The nanobody covers a patch of ferredoxin made mostly of loops, with helices along one edge. Glycines, cysteine and exposed backbone lie in the middle, flanked by hydrophobic side chains, a tyrosine and some acidic residues. All the structures and binding effects described here are computed, and none has been measured.

Target sequence: MGKARYKIKVDEATCIGCGACASECPENWELKETGEGYKGHPKASVISEEDLEKNKAAESICPVQAIKISKA

Starting nanobody: ELQLVESGGGLVQAGGSLTVSCAASGRTSSIHYMGWSRQAPGKERELVAGIYRYYPISYADTVKGRFTISRDNAKNTLYLQMNSLKPEDTAMYYCAALLDLGYRNYPFYWGQGTQVTVSG

The predicted pose of the binder on its target:
Amino acid sequence: MGKARYKIKVDEATCIGCGACASECPENWELKETGEGYKGHPKASVISEEDLEKNKAAESICPVQAIKISKA
Amino acid sequence: ELQLVESGGGLVQAGGSLTVSCAASGRTSSIHYMGWSRQAPGKERELVAGIYRYYPISYADTVKGRFTISRDNAKNTLYLQMNSLKPEDTAMYYCAALLDLGYRNYPFYWGQGTQVTVSG
Repeated sequence: MGKARYKIKVDEATCIGCGACASECPENWELKETGEGYKGHPKASVISEEDLEKNKAAESICPVQAIKISKA
Repeated sequence: ELQLVESGGGLVQAGGSLTVSCAASGRTSSIHYMGWSRQAPGKERELVAGIYRYYPISYADTVKGRFTISRDNAKNTLYLQMNSLKPEDTAMYYCAALLDLGYRNYPFYWGQGTQVTVSG
């Protein structure tokens, strides 16, 4: 069934707003307007195992390692 | 590949103005994002302003109304016009760019930075 769950955290203070995550994984990533400029933001912050690979691609492409994915 | 060279930093009095520039060379037609970040001693690097392919121009709230980002595509140069400067704006200012080369290929580049020091 809906097996392992994973949570996504974005360190907004570290994020430089480059948009790499949204380009890599437009299915779950977008730029969100904040008081510190645009920041990478997951549309769903809790994901299942079948969504893990493409979200890990967004984590990997981040040039400042602002994205962390861990088991929930 | 892409090279980014910042210039225009220096010492300026509070309330003054300064323009910093970032000259881009190489695969400039593949640029997807360009922007300015800054880092003060002992602090994390923070976003100042960004120009995007798909999104409006972005500014941090701390610089809105004082700083203007622009890009001259003919010269492949990114600018940051800084007005009403405050001592809190003192930092190393870094140019950044993200290329879109397709097939999950988004190389990211930093310039080496240009120091802006606001006294007073």

Numbering runs sequentially along each chain and follows no antibody scheme. Each step adds mutations to the baseline, meaning the best design so far.

## Step 1: His32 and Tyr54

With asparagine in place of His32 in CDR1 and arginine in place of Tyr54 in CDR2, predicted binding is much weaker. His32 hydrogen-bonds to the target's Ser23, while Tyr54 has no steady partner. The variant cannot be placed reliably, so the loss could reflect either that bond or the added charge. The starting design remains the baseline.

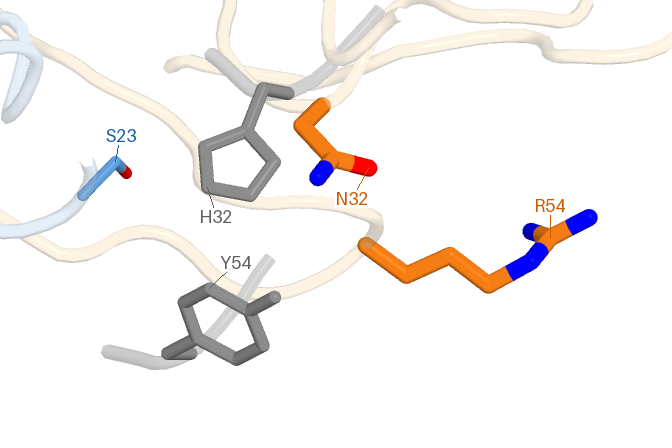
Asn32 and Arg54 overlaid on the baseline pose near target Ser23, with old side chains gray, new ones orange and target residues blue. The close-ups each come from a single predicted structure, whose polar contacts are dashed; the text counts only contacts that most of the models share.

## Step 2: Tyr52 and Ser58

Putting isoleucine in place of Tyr52 and methionine in place of Ser58, both in CDR2, is predicted to destabilize the complex. The original residues hydrogen-bond to the target backbone, at Gly17 and Tyr38 respectively. Neither replacement has a hydroxyl, which may matter, but there is no dependable pose to check. Both are dropped.

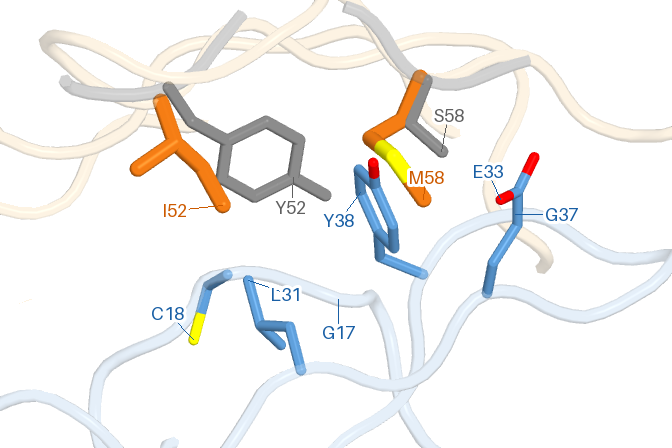
Ile52 and Met58 overlaid on the baseline pose, with target Gly17, Leu31 and Tyr38.

## Step 3: Arg104 and Tyr106

CDR3 takes glutamine in place of Arg104 and arginine in place of Tyr106, and computed binding goes down. Arg104 forms a salt bridge with the target's Glu24, and Tyr106 lies against target Ser23, Glu24 and Ile61. The new geometry is uncertain, but moving the charge and removing the ring plausibly disturbs this arrangement. The baseline stands.

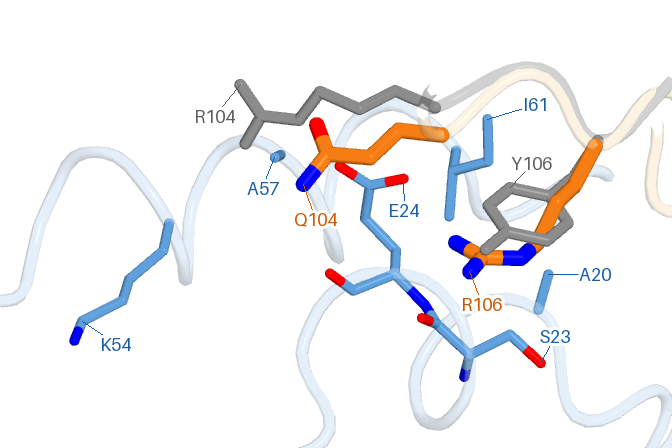
Gln104 and Arg106 overlaid on the baseline pose, with target Ser23, Glu24 and Ile61.

## Step 4: Tyr33

With serine in place of Tyr33 in CDR1, predicted binding is stronger. The tyrosine rests on the target's Cys18, whereas serine hydrogen-bonds to that residue's backbone. A short polar side chain seems to suit a loop whose main chain is accessible. The gain comes even though the binder's Tyr106 stops packing against target Glu24, and Ser33 joins the baseline.

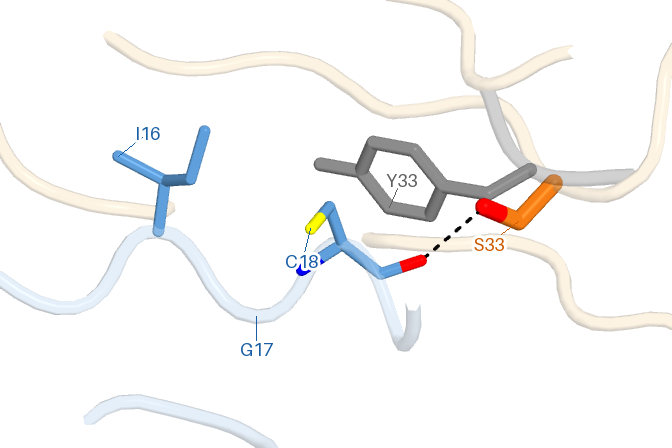
Serine in place of Tyr33, beside target Ile16, Gly17 and Cys18.

## Step 5: Tyr52 and Asp100

Valine in place of Tyr52, together with lysine in place of Asp100 in CDR3, makes the nanobody more likely to bind, by the model. Valine gives up the tyrosine's contacts with target Gly17 and Tyr38, keeps Leu31 and adds Cys18. Nearby, the binder's Pro56 takes over from Tyr55 against target Tyr38, and its Phe108 loses touch with Cys18.

Neither residue at position 100 makes a steady contact here, although a positive charge may suit this acidic target. Either mutation could supply the gain, and both are carried forward.

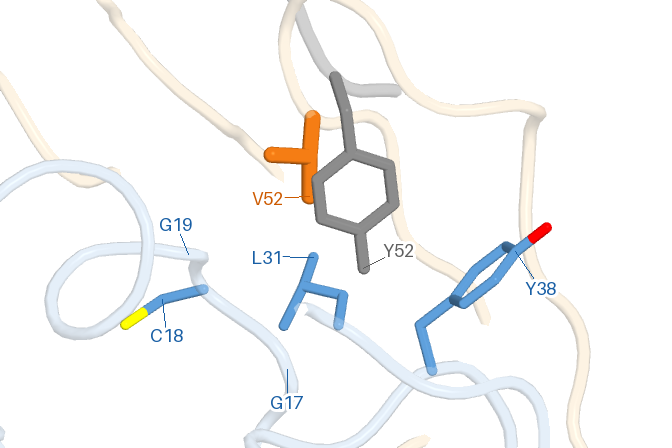
Valine in place of Tyr52, with target Gly17, Cys18, Leu31 and Tyr38.

## Step 6: Phe108

Leucine in place of Phe108 in CDR3 sends computed binding sharply down. Phenylalanine sits against the target's Ile16 and Pro63, and the variant has no trustworthy pose. Leucine is also hydrophobic, so these contacts do not explain such a large drop. The baseline is unchanged.

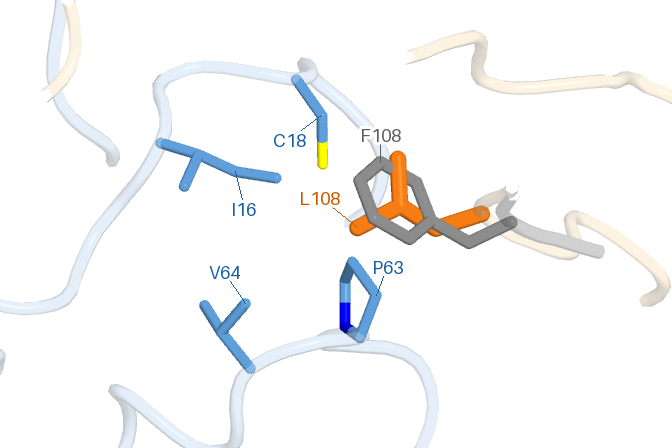
Leu108 overlaid on the baseline pose, with target Ile16 and Pro63.

## Step 7: Ile57 and Phe108

With threonine in place of Ile57 in CDR2 and, again, leucine in place of Phe108, predicted binding is about the same. Either residue at 57 only grazes the target's Tyr38. Leu108 keeps the contacts with target Ile16 and Pro63, while the binder's Tyr55 regains Tyr38 and its Arg104 reaches Ile61. Leucine can apparently fit here, though why this pair fares better than leucine alone is unclear. Neither mutation is kept.

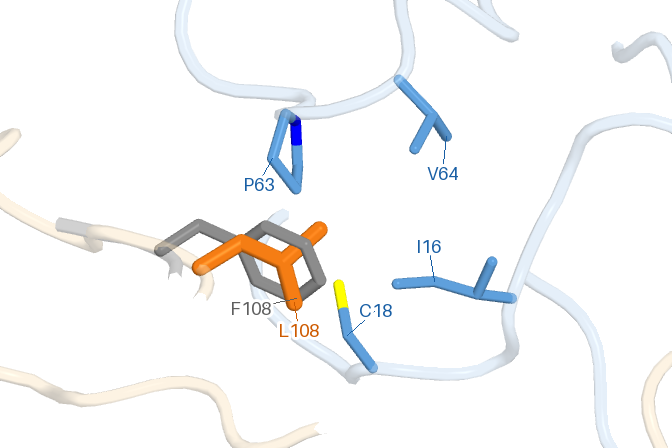
Leucine in place of Phe108, with target Ile16, Pro63 and Val64.

## Step 8: His32 and Phe108

Combining leucine in place of His32 with leucine in place of Phe108 is predicted to stabilize the complex. His32 touches the target's Gly19 and hydrogen-bonds to Ser23, whereas Leu32 merely brushes Cys18, Gly19, Ala20 and Ser23. Leu108 again covers target Ile16 and Pro63, and the binder's Arg104 again gains Ile61.

Comparison with step 6 suggests that Leu32 helps when Leu108 is present, though its light contacts do not show how. Both leucines enter the baseline.

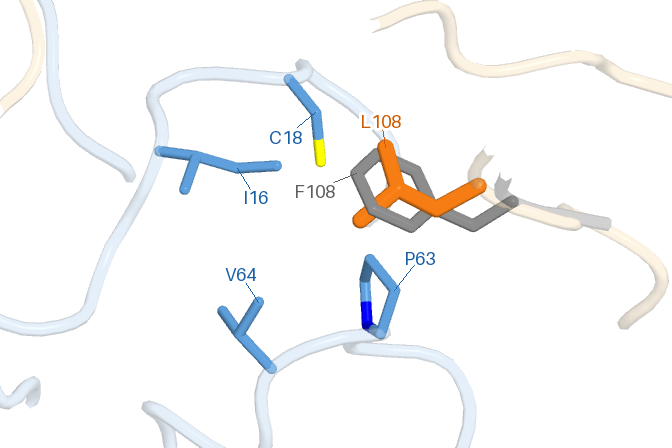
Leucine in place of Phe108, with target Ile16, Cys18 and Pro63.

## Step 9: Ser58 and Lys100

Phenylalanine in place of Ser58 and aspartate in place of Lys100 make predicted binding much weaker. In the current baseline, Ser58 fits against the target's Gly37 and Tyr38, and Lys100 now hydrogen-bonds to target Ser23. A ring may crowd the first site, and aspartate may forfeit the bond at the second, but no reliable structure confirms either idea. Both are discarded.

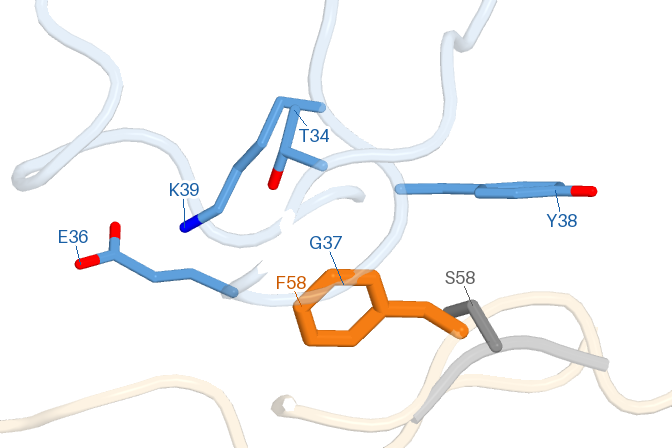
Phe58 overlaid on the baseline pose, with target Gly37 and Tyr38.

## Step 10: Val52 and Tyr55

When CDR2 carries asparagine in place of Val52 and isoleucine in place of Tyr55, computed binding falls steeply. Both original residues press on the target's Leu31, and Tyr55 also bonds to its backbone and meets target Tyr38. The variant's placement is unresolved, but a polar amide may suit Leu31 poorly, and isoleucine's side chain cannot hydrogen-bond. The baseline holds.

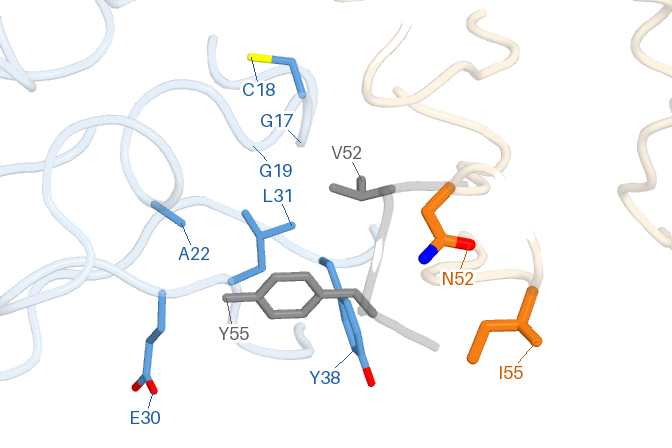
Asn52 and Ile55 overlaid on the baseline pose, with target Leu31 and Tyr38.

## Step 11: Tyr55 and Tyr106

Histidine in place of both Tyr55 and Tyr106 leaves the design far less likely to bind, by the model. Tyr106 now spans the target's Ala20, Ser23, Glu24 and Ile61, hydrogen-bonding to Ser23 and Glu24, while Tyr55 holds target Leu31. No convincing pose emerges, and the shorter histidine may fail to reach at either site. Both tyrosines stay.

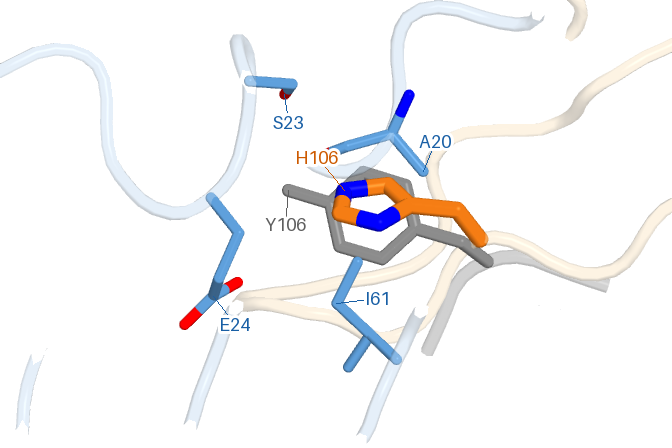
His106 overlaid on the baseline pose, with target Ala20, Ser23, Glu24 and Ile61.

## Step 12: Val52

Leucine in place of Val52 is predicted to destabilize the complex severely. Valine contacts the target's Leu31, and leucine's contacts cannot be established. Size alone is a poor explanation, since the starting design accommodates tyrosine here. Valine's compact, branched shape may simply fit the present interface better, and it is retained.

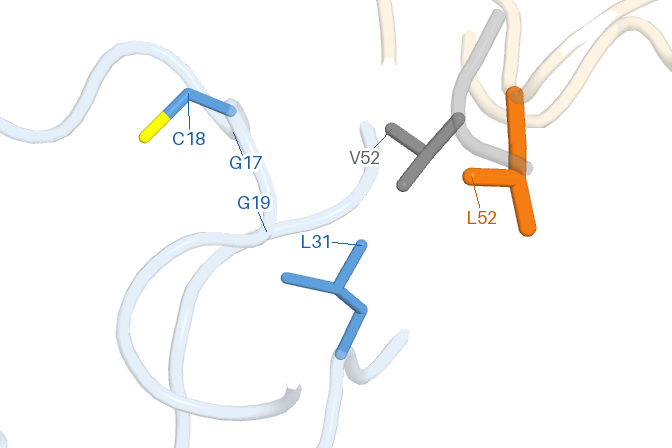
Leu52 overlaid on the baseline pose, with target Cys18 and Leu31.

## Step 13: Tyr55 and Arg104

With phenylalanine in place of Tyr55 and tyrosine in place of Arg104, predicted binding is far weaker. The first mutation removes the hydroxyl that presumably bonds to the backbone of target Leu31. The second removes the charge paired with target Glu24, from a side chain that also lies along Ala57 and Ile61. The variant has no settled pose, the two effects cannot be separated, and neither mutation is adopted.

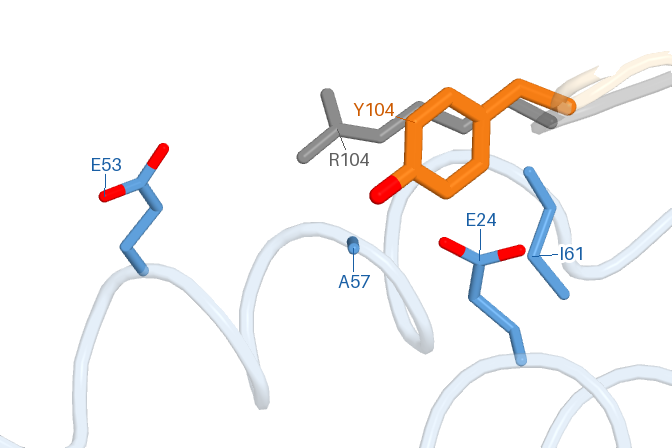
Tyr104 overlaid on the baseline pose, with target Glu24, Ala57 and Ile61.

## Step 14: Leu98

Given isoleucine in place of Leu98 in CDR3, computed binding goes down. Leucine rests on the target's Cys18 and Ala20. Isoleucine keeps Cys18 but trades Ala20 for Pro63, and the binder's Val52 picks up Cys18. Because the two side chains are isomers, the loss points to shape, perhaps leucine's reach toward Ala20. Leu98 stays.

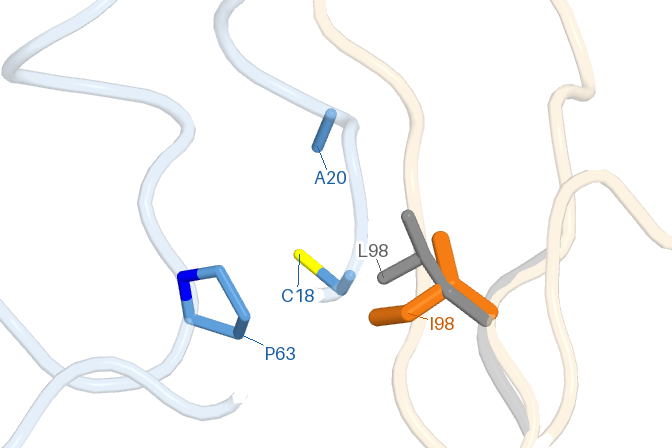
Isoleucine in place of Leu98, with target Cys18, Ala20 and Pro63.

## Step 15: Tyr59 and Leu98

Serine in place of Tyr59 in CDR2, paired with tyrosine in place of Leu98, greatly weakens predicted binding. Tyr59 only skims the target's Thr34 and Gly37, whereas Leu98 sits in the middle of the patch. A bulky ring may fit badly over target Cys18 and Ala20, but the pose is undetermined and Ser59 could contribute. The pair is set aside.

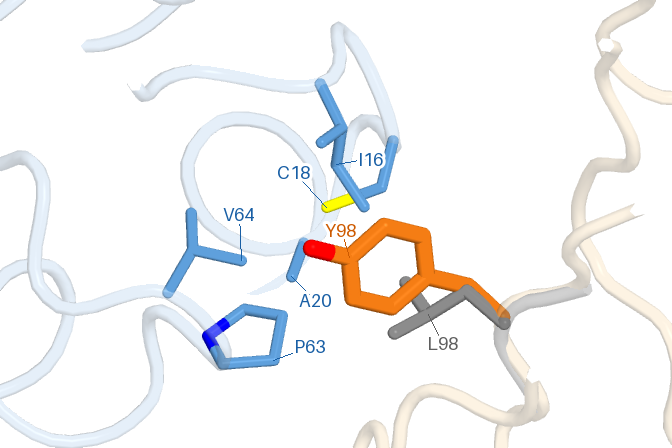
Tyr98 overlaid on the baseline pose, with target Cys18, Ala20 and Pro63.

## Step 16: Leu98 and Tyr106

With phenylalanine in place of Leu98 and arginine in place of Tyr106, the model finds binding much less likely. Both original residues touch the target's Ala20, and Tyr106 also bonds to Ser23 and Glu24. Crowding at 98 or losing the ring at 106 would each fit earlier results, although the new contacts are unknown. The baseline remains as it is.

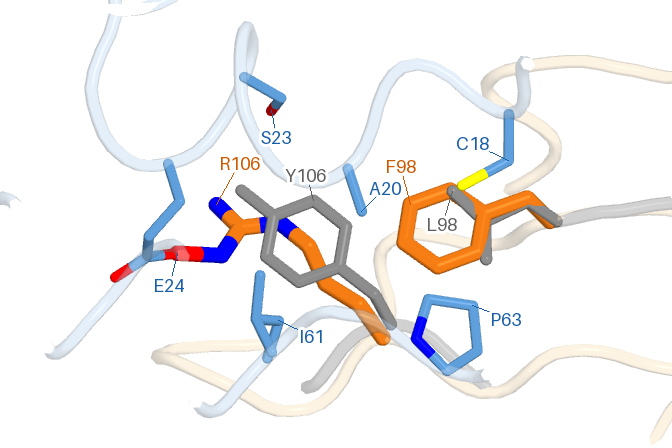
Phe98 and Arg106, with target Cys18, Ala20, Ser23 and Glu24.

## Step 17: Ser58

Aspartate in place of Ser58 brings a large fall in computed binding. Serine nestles against the target's Gly37 and Tyr38, in a stretch that also carries Glu33 and Glu36. With no credible pose the cause is an inference, but a larger, negative side chain could be both cramped and repelled there. Serine is kept.

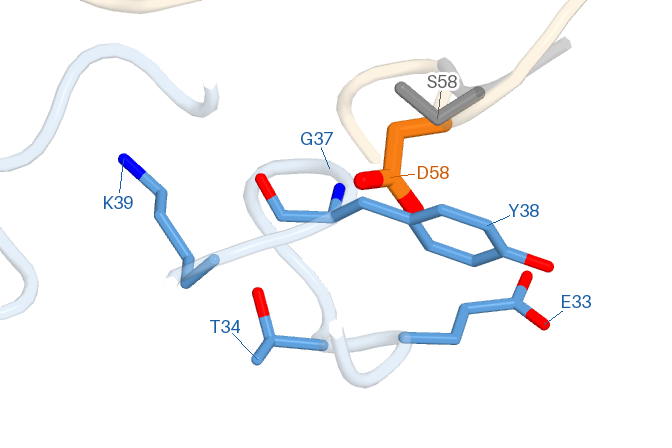
Asp58 overlaid on the baseline pose, with target Glu33, Gly37 and Tyr38.

## Step 18: Leu32 and Val52

Isoleucine in place of Leu32 and leucine in place of Val52 are predicted to destabilize the complex greatly. Leu32 touches the target only lightly, Val52 meets its Leu31, and the variant cannot be positioned with confidence. Leu52 does similar damage alone in step 12, so this says little about Ile32 except that it offers no rescue. Neither is carried forward.

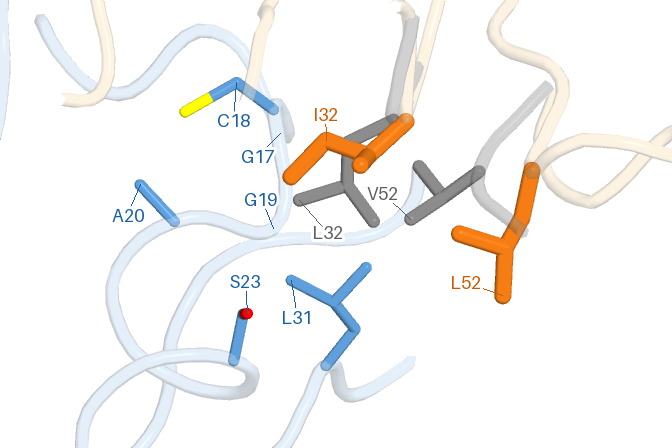
Ile32 and Leu52 overlaid on the baseline pose, with target Gly19, Ser23 and Leu31.

## Step 19: Ser58 and Tyr106

With glutamate in place of Ser58 and asparagine in place of Tyr106, predicted binding is much weaker. Glutamate would bring bulk and negative charge to the target's Gly37 and Tyr38, and asparagine is probably too short to span target Ser23, Glu24 and Ile61 as tyrosine does. No firm pose is available to test either explanation, and both mutations are dropped.

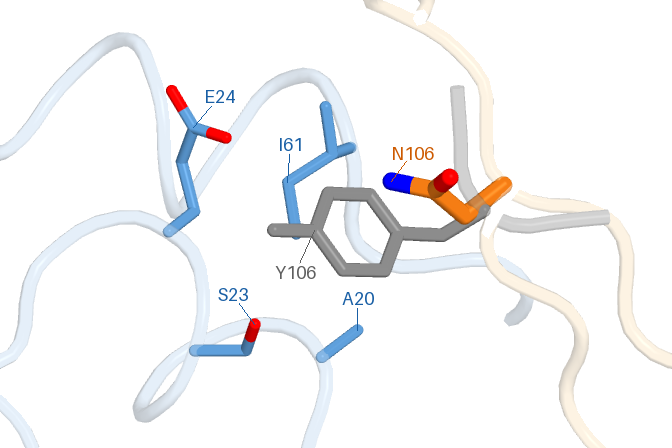
Asn106 overlaid on the baseline pose, with target Ser23, Glu24 and Ile61.

## The resulting design

The best design overall is the baseline from step 8, which differs from the start by Leu32, Ser33, Val52, Lys100 and Leu108. Its predicted binding is much stronger than the starting design's, although confidence in the modelled interface is only moderate.

Final nanobody: ELQLVESGGGLVQAGGSLTVSCAASGRTSSILSMGWSRQAPGKERELVAGIVRYYPISYADTVKGRFTISRDNAKNTLYLQMNSLKPEDTAMYYCAALLKLGYRNYPLYWGQGTQVTVSG

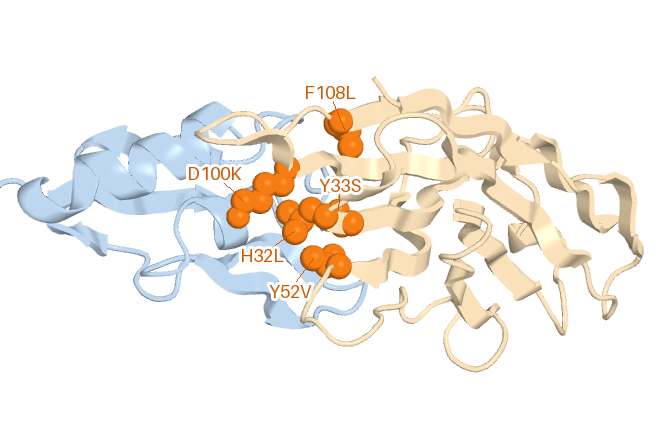
The whole final complex, with ferredoxin pale blue, the nanobody pale orange and the mutated side chains as orange spheres.

## What this target wants

Around the target's Cys18 and neighboring Leu31, the predictions favor modest side chains of particular shapes: serine at binder position 33 for a backbone hydrogen bond, valine at 52 and leucine at 98. Each preference has support from a single mutation. Even close substitutes, leucine at 52 or isoleucine at 98, lower computed binding.

At the edges, they favor tyrosines that both pack and hydrogen-bond, Tyr55 at target Leu31 and Tyr106 at target Ser23 and Glu24. The binder's Arg104 pairs with Glu24, and its Lys100 reaches Ser23. These positions change only in paired mutations, so their individual importance is less certain.

The target's Ile16 and Pro63 take a hydrophobic residue at 108, where leucine's effect depends on the accompanying mutation and is best alongside Leu32. The framework also makes contacts, all untested, including Leu47 and Trp110 against target Ile16 and a salt bridge from Lys64 to target Glu33.

The predictions argue against aspartate at 58, where small, neutral serine fares best. More tentatively, they also disfavor other larger residues at 58, aromatic rings at 98 and the loss of either tyrosine at 55 or 106.